# Shaping a minibinder against Na(+)-translocating NADH-quinone reductase subunit B

The target is Na(+)-translocating NADH-quinone reductase subunit B from Vibrionales, and the sequence used here may be one domain of it. Its binding site is built mainly from strands and loops, with a short stretch of helix.

Target sequence: MEFVMNLLIESFEGGIYLAYQIIGEQKQLIKDDHQHPMKFLSVNQAHDHFSDQGVASAMLVHNSAYDEMCGEHCGHTQPFEIDLKWG

Starting minibinder, 90 residues: NNLAARNARLQRRIRRAAELIAKEAGMTPEEVLDPKYRKKVEAFFRRQARAGRMNQKMQAASLIIRLVLSGGASLDTLEKALDKLEKLSQ

Predicted starting complex, target first:
């Protein structure tokens, strides 16, 4: 099986995680069959969902310092990321 | 037993991370790790971010607290987050 997805799991306030597929430079929110954001209550729950879908890489992202004031300088700063080793 | 020892070390490391936050937030480490105070802890992080004081060390600490409070994170994930925090604290 070849890996076909590069995932980014982002943590949010309130214990919610969202998943994004990274395609080139684009970040696409993963949605359910009703076009709503697919919400996970834990990293393990997200892992269970994607475990049979050929994940090449997955990163956990936590960018709590970000806001709209982050211009060119903040665009150079990497968000806090952890390799989940799902691939 | 090996898992029990690993978990005990993990809990001590989590407690130290909570102490870092507690010191800056004017809270106790027990409050930081208590789901009852989750909103207060998140408000503290939001204030630090808006003040430009959310460095990578504080980001790592805030992620660790979220992972602990949400549950369902692997030991490997928690340890990686703690490794990053501790490396930034050297």
């Amino acid at each position: 099986m070849e890996f076909v997805m590069n995932l980014l799991i982002e943590s949010f306030e309130g214990g919610i995680y969202l998943a994004y597929q990274i395609i080139g430079e684009q970040k696409q929110l993963i949605k359910d069959d009703h076009q709503h954001p697919m919400k996970f209550l834990s990293v393990n729950q997200a892992h269970d969902h994607f475990s049979d879908q050929g994940v090449a890489s997955a990163m956990l992202v936590h960018n709590s310092a970000y806001d709209e004031m982050c211009g060119e300088h903040c665009g150079h700063t990497q968000p806090f990321e952890i390799d989940l080793k799902w691939g | 037993n090996n898992l029990a020892a690993r978990n005990a070390r993990l809990q001590r490391r989590i407690r130290r991370a909570a102490e870092l936050i507690a010191k800056e937030a004017g809270m106790t480490p027990e409050e930081v790790l208590d789901p009852k105070y989750r909103k207060k802890v998140e408000a503290f992080f939001r204030r630090q971010a808006r003040a430009g004081r959310m460095n990578q060390k504080m980001q790592a600490a805030s992620l660790i607290i979220r992972l602990v409070l949400s549950g369902g994170a692997s030991l490997d994930t928690l340890e990686k987050a703690l490794d990053k925090l501790e490396k930034l604290s050297q």

The target's strands present hydrophobic Leu60, Phe80 and Ile82, along with Tyr17 and His62, whose rings can both pack and form hydrogen bonds. The starting binder meets them chiefly through helix 4, with support from helix 5. All structures and binding outcomes here are computed predictions, with no affinity measurements behind them. Each candidate mutates the binder and is compared with the running best.

## 1. Alanine 81 to glutamate

Changing alanine 81 to glutamate gives a far poorer predicted binder. The alanine, in helix 5, only grazes target Ile82, and with glutamate there the binder cannot be placed reliably. A longer, charged side chain probably fits badly beside this hydrophobic residue. The starting design remains the running best.

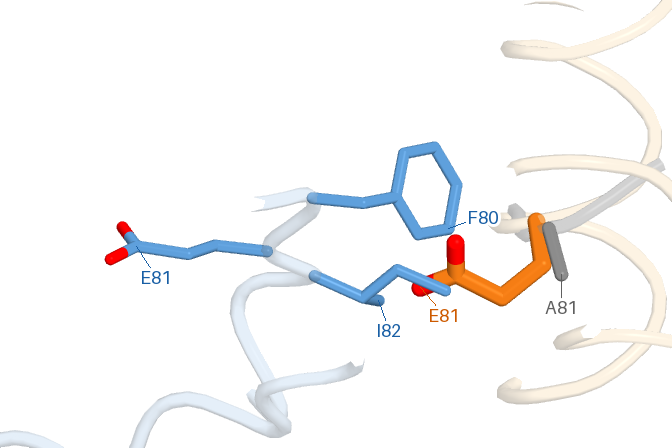
Alanine 81 to glutamate is overlaid on the earlier pose, with the old side chain gray, the new one orange, and target Phe80, Glu81 and Ile82 blue. Here and below, any dashes link polar atoms that lie close in one sampled model; the text goes by what most predictions agree on, which may be fewer bonds.

## 2. Serine 74 to glutamine

Serine 74 to glutamine is predicted to be neutral. This loop serine brushes target Asn44, while glutamine also reaches target His47 and Leu84, just as lightly. Such glancing contacts seem to add little, and serine stays.

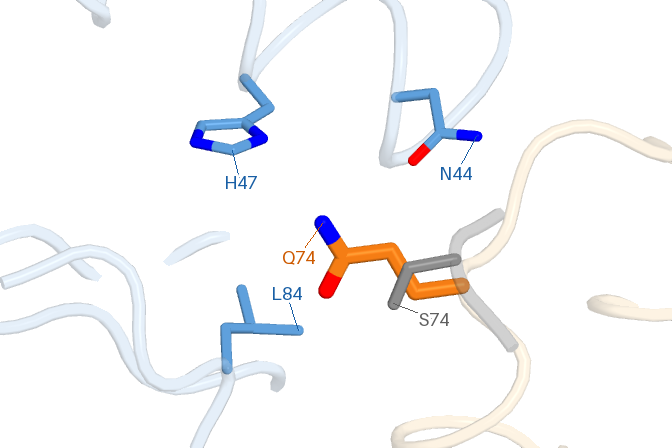
Serine 74 to glutamine is shown with target Asn44, His47 and Leu84.

## 3. Alanine 61 to methionine

The candidate carrying alanine 61 to methionine is a better predicted binder. Neither residue makes a lasting target contact from this helix 4 position. Nearby, however, binder Gln59 gains packing on target His62 and hydrogen bonds to target Asn63 and the Ser64 backbone, while binder Ser70 stops packing on target Tyr17. The benefit may be indirect, through a shift in how the helix sits. Methionine is carried forward.

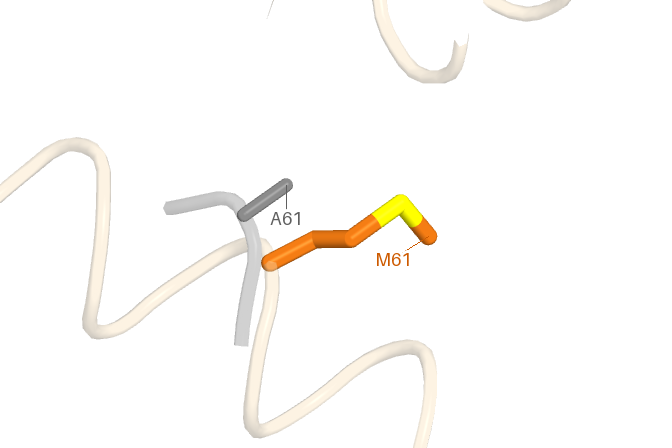
Alanine 61 to methionine is shown, with no target residue near enough to draw.

## 4. Glutamine 59 to asparagine

Shortening glutamine 59 to asparagine is predicted to be deleterious. From helix 4, glutamine lies against target His62, Asn63 and Phe80, and hydrogen-bonds to His62, Asn63 and the Ser64 backbone. Asparagine keeps much of this and adds a bond to the target's Gln78 backbone, but loses the His62 hydrogen bond and the Phe80 packing. Those losses may outweigh the new bonds formed here and elsewhere. The running best is unchanged.

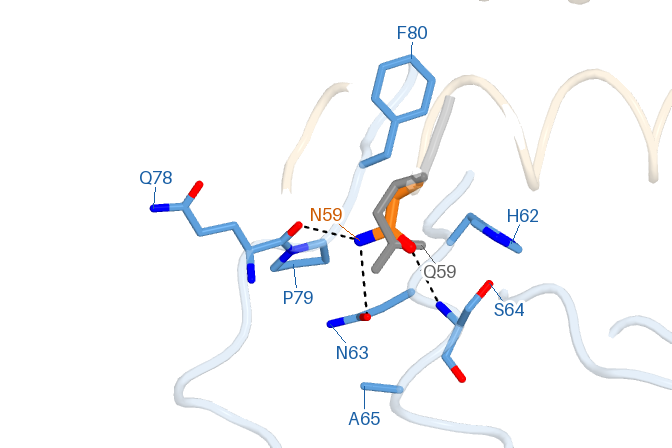
Glutamine 59 to asparagine appears among target residues including His62, Asn63, Ser64, Gln78 and Phe80.

## 5. Isoleucine 64 to valine

Mutating isoleucine 64 to valine yields a poorer predicted binder. Neither side chain steadily engages the target, so the contacts do not explain the result. The methyl group lost from helix 4 might support the binder's own fold. Isoleucine is retained.

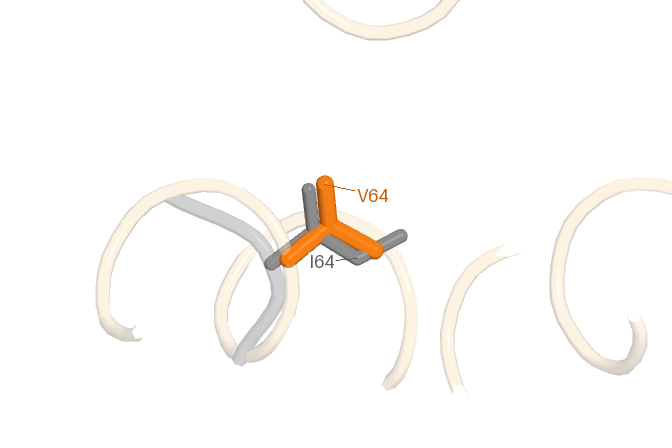
Isoleucine 64 to valine is shown without target residues, as none lies close enough.

## 6. Leucine 63 to histidine

Leucine 63 to histidine is predicted to be strongly deleterious. Leucine projects from helix 4 against target Leu60, His62 and Phe80, whereas the histidine variant finds no convincing binding arrangement. A flat, polar ring is probably a poor substitute for a branched hydrocarbon on this largely hydrophobic patch. The mutation is dropped.

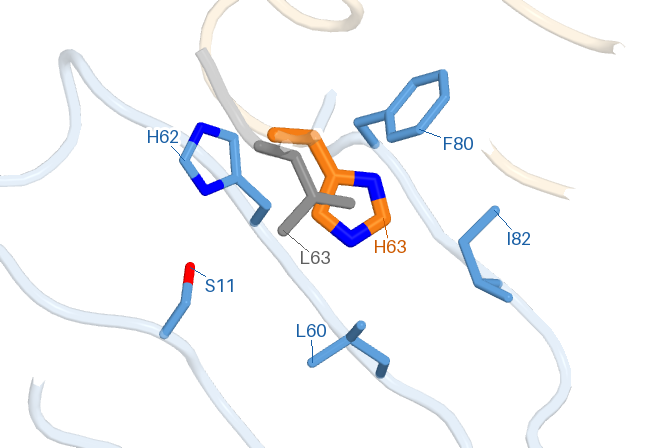
Leucine 63 to histidine is laid onto the earlier pose near target Leu60, His62, Phe80 and Ile82.

## 7. Alanine 60 to tyrosine

With alanine 60 mutated to tyrosine, the design is a poorer predicted binder. Both residues pack from helix 4 against target Phe80, so the large ring finds no new partner. Binder Arg66 and Leu67 gain contacts, but binder Gln59 loses its packing on target His62 and its bond to Asn63, and binder Gln56 loses its bond to the target's Gln78 backbone. The added bulk plausibly displaces this part of the helix, and tyrosine is not kept.

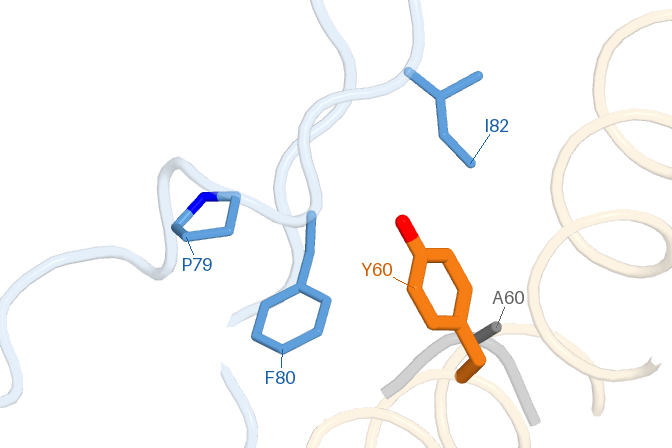
Alanine 60 to tyrosine is drawn beside target Pro79, Phe80 and Ile82.

## 8. Alanine 60 to glycine

Trimming alanine 60 to glycine is predicted to be beneficial. Glycine only skims target Phe80, where alanine packs against it. Binder Leu88 now meets that ring, and binder Gln59 trades packing on it for packing on target Ser64, although binder Gln56 again loses its bond to the target's Gln78 backbone.

Glycine usually costs a helix some stability. Read alongside the tyrosine result, this outcome suggests that leaving room for the target's ring is worth that cost. Glycine joins the running best.

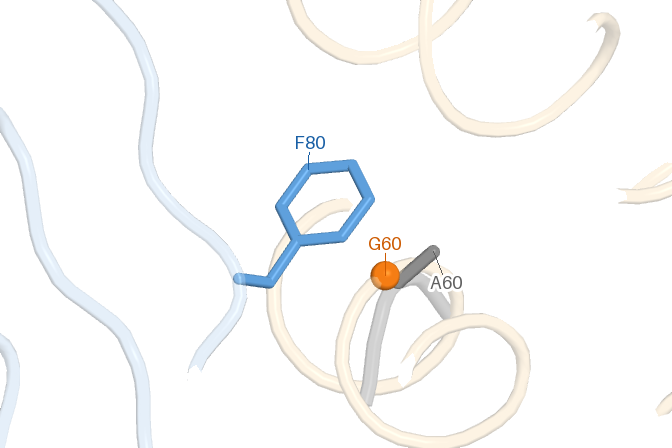
Alanine 60 to glycine is drawn beside target Phe80.

## 9. Alanine 81 to arginine

Alanine 81 to arginine produces a far poorer predicted binder. In the running best, this helix 5 alanine rests against target Ile82, but with arginine no dependable complex emerges. Since both charges fare badly here, the likely difficulty is size or the burial of any charge. Alanine stays.

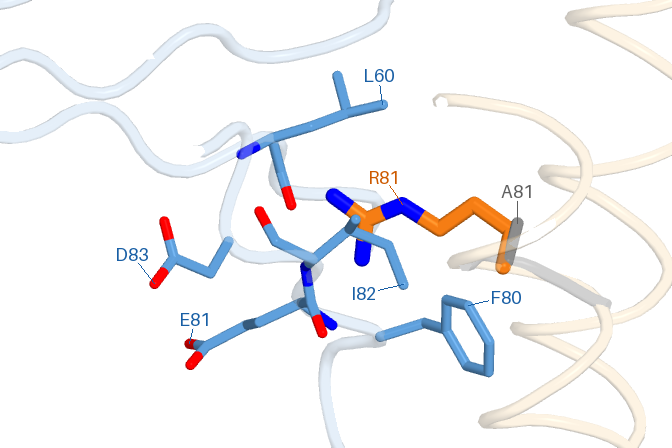
Alanine 81 to arginine is superimposed on the earlier pose near target Leu60, Phe80, Glu81, Ile82 and Asp83.

## 10. Leucine 63 to tryptophan

Enlarging leucine 63 to tryptophan is predicted to be strongly deleterious. Tryptophan keeps leucine's target partners, Leu60, His62 and Phe80, and adds Ile82. Some contacts appear elsewhere, yet binder Gln59 loses packing on target His62 and its bond to Asn63, and binder Gln56 loses its bond to the target's Pro79 backbone. The large ring may lift part of helix 4 out of position, so touching more residues need not mean fitting better. Leucine remains.

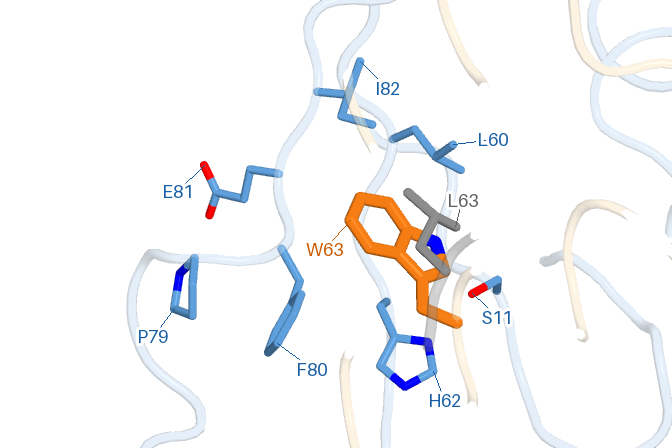
Leucine 63 to tryptophan appears with target residues including Leu60, His62, Phe80 and Ile82.

## 11. Leucine 67 to tryptophan

Leucine 67 to tryptophan gives a comparable predicted binder. Both helix 4 residues contact target Leu60, and tryptophan adds packing on target Val43 and a hydrogen bond to Tyr17. Other contacts come and go, with the salt bridge from binder Arg46 to target Glu13 among the losses. The changes appear to cancel, and the running best keeps leucine.

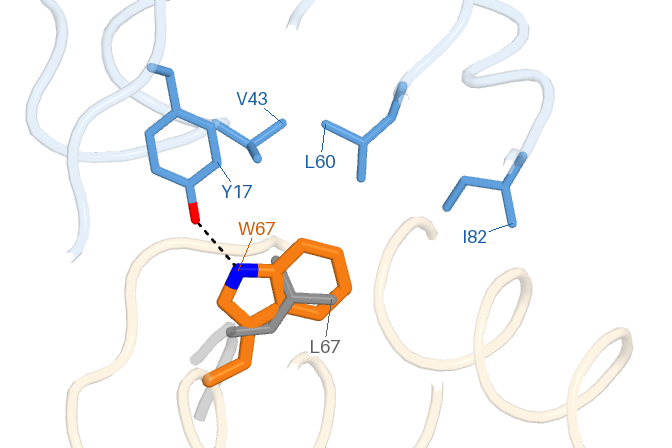
Leucine 67 to tryptophan is shown with target Tyr17, Val43, Leu60 and Ile82.

## 12. Alanine 81 to glutamate

Alanine 81 to glutamate, now in a binder carrying Met61 and Gly60, is again predicted to be strongly deleterious. Alanine's packing against target Ile82 gives way to a complex with no trustworthy placement. The helix 4 mutations apparently make no room for a carboxylate here, and the candidate is set aside.

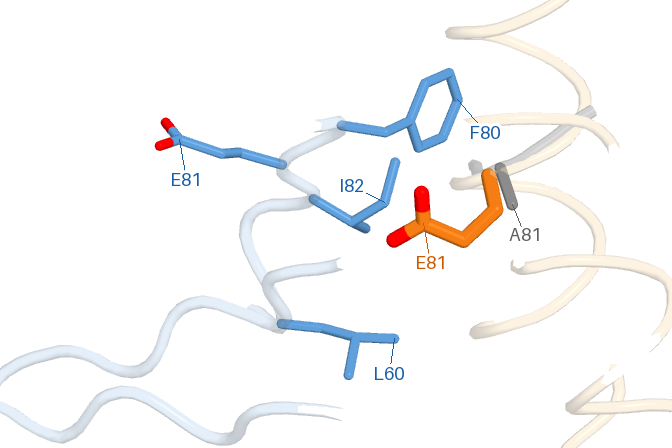
Alanine 81 to glutamate is placed on the earlier pose beside target Leu60, Phe80, Glu81 and Ile82.

## 13. Leucine 63 to histidine

Repeated with binder Gly60 present, leucine 63 to histidine still makes a far poorer predicted binder. Leucine sits against target Leu60, His62 and Phe80, while histidine again leaves the docking uncertain. Together with the tryptophan result, this points to a need for a moderately sized, nonpolar side chain. Leucine is kept.

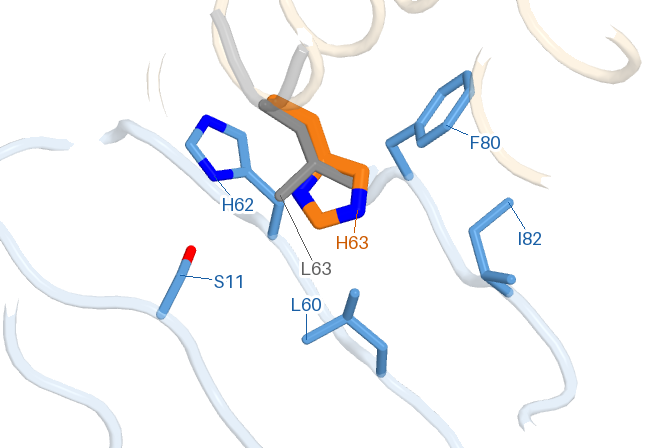
Leucine 63 to histidine is overlaid on the earlier pose with target Ser11, Leu60, His62, Phe80 and Ile82.

## 14. Serine 62 to histidine

Mutating serine 62 to histidine is predicted to be beneficial. The helix 4 serine already packs against and hydrogen-bonds to the target's His62. The new histidine preserves both interactions and adds a hydrogen bond to target Ser64. Meanwhile, binder Leu67 gains packing on target Tyr17, and binder Gln59 loses its packing on target Ser64. Histidine's longer reach and ring nitrogens probably suit these polar neighbours, and it is carried forward.

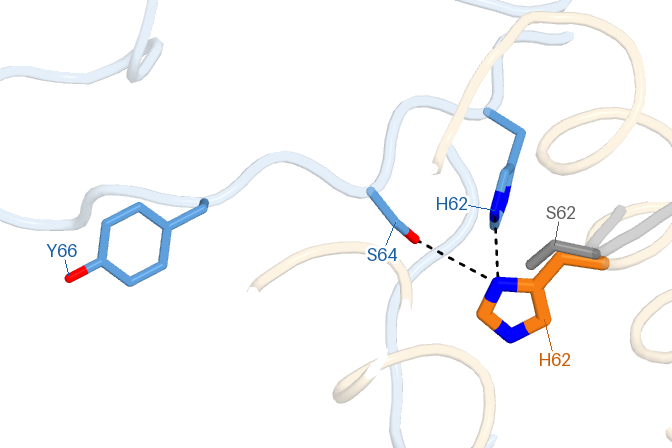
Serine 62 to histidine in the binder is drawn with target His62, Ser64 and Tyr66.

## 15. Alanine 81 to proline

The candidate with alanine 81 changed to proline is a far poorer predicted binder. Alanine's packing on target Ile82 is replaced by faint contact with Phe80 and Ile82, although binder Gln59 regains packing on target Phe80. Proline is uncharged, but it lacks the backbone NH that a helix uses for hydrogen bonding and may distort helix 5. Alanine is retained.

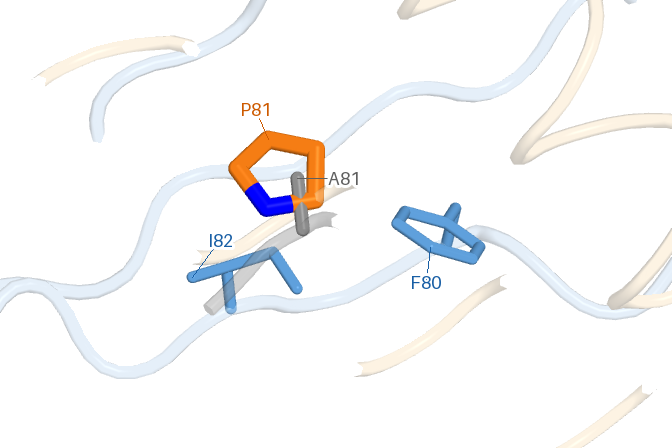
Alanine 81 to proline appears beside target Phe80 and Ile82.

## 16. Glutamine 59 to asparagine, serine 70 to asparagine and leucine 85 to glutamine

Together, glutamine 59 to asparagine, serine 70 to asparagine and leucine 85 to glutamine give a better predicted binder. Binder Asn59 keeps the packing on target His62 and Asn63 and the bond to the Ser64 backbone, but exchanges the Asn63 hydrogen bond for one to the target's Gln78 backbone. Further along helix 4, Asn70 preserves serine's packing and hydrogen bond with target Tyr17 and also lies against target Gly15. In helix 5, Gln85 packs against target Phe80, which leucine hardly reaches.

Elsewhere, binder Met54 meets target Ser64 and binder Gln56 bonds backbone to backbone with target Gln78, while binder Leu67 stops packing on target Tyr17. No single mutation can take the credit. Asn59 alone is predicted to be deleterious in candidate 4, so its effect may depend on context, or its companions may compensate. All three are kept.

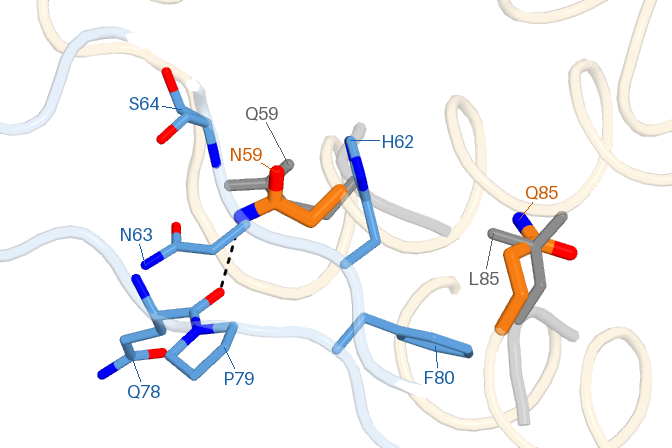
Glutamine 59 to asparagine and leucine 85 to glutamine are shown with target His62, Asn63, Ser64, Gln78, Pro79 and Phe80.

## What the target wants from a binder

Candidate 16 is the overall best and a far better predicted binder than the start. It carries Asn59, Gly60, Met61, His62, Asn70 and Gln85, and its interface is modelled with confidence.

Final sequence: NNLAARNARLQRRIRRAAELIAKEAGMTPEEVLDPKYRKKVEAFFRRQARAGRMNQKMNGMHLIIRLVLNGGASLDTLEKALDKQEKLSQ

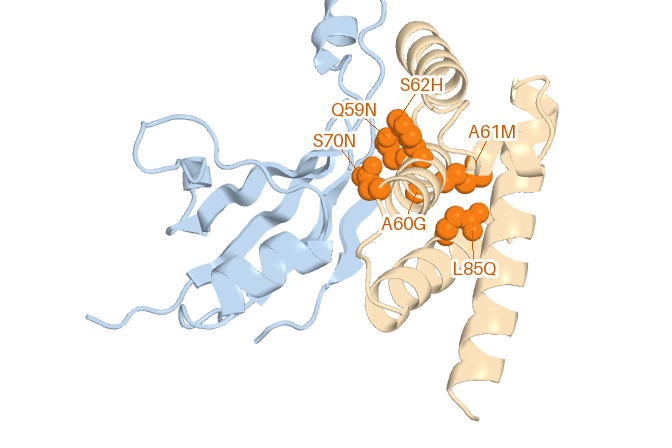
The final complex shows the target in pale blue and the binder in pale orange, with side chains that differ from the start as orange spheres.

The predictions favor a closely fitted hydrophobic centre, with binder Leu63 against target Leu60, His62 and Phe80. Binder Leu67 also covers target Leu60, and tryptophan there is tolerated without gain. Binder Gln56, Lys84, Gln85 and Leu88 gather around target Phe80. Small residues are favored at binder positions 60 and 81, glycine and alanine respectively, while Met61 and Ile64 are preferred to the smaller alternatives despite making no steady target contact.

Around this centre, the predictions favor side chains that both pack and hydrogen-bond. Binder His62 does so with target His62 and, as part of a combination, binder Asn59 engages the target's Asn63 and Ser64 loop while binder Asn70 meets target Tyr17. The binder mutations to avoid, by these predictions, are histidine or tryptophan at 63, glutamate, arginine or proline at 81 and, less severely, tyrosine at 60 or valine at 64.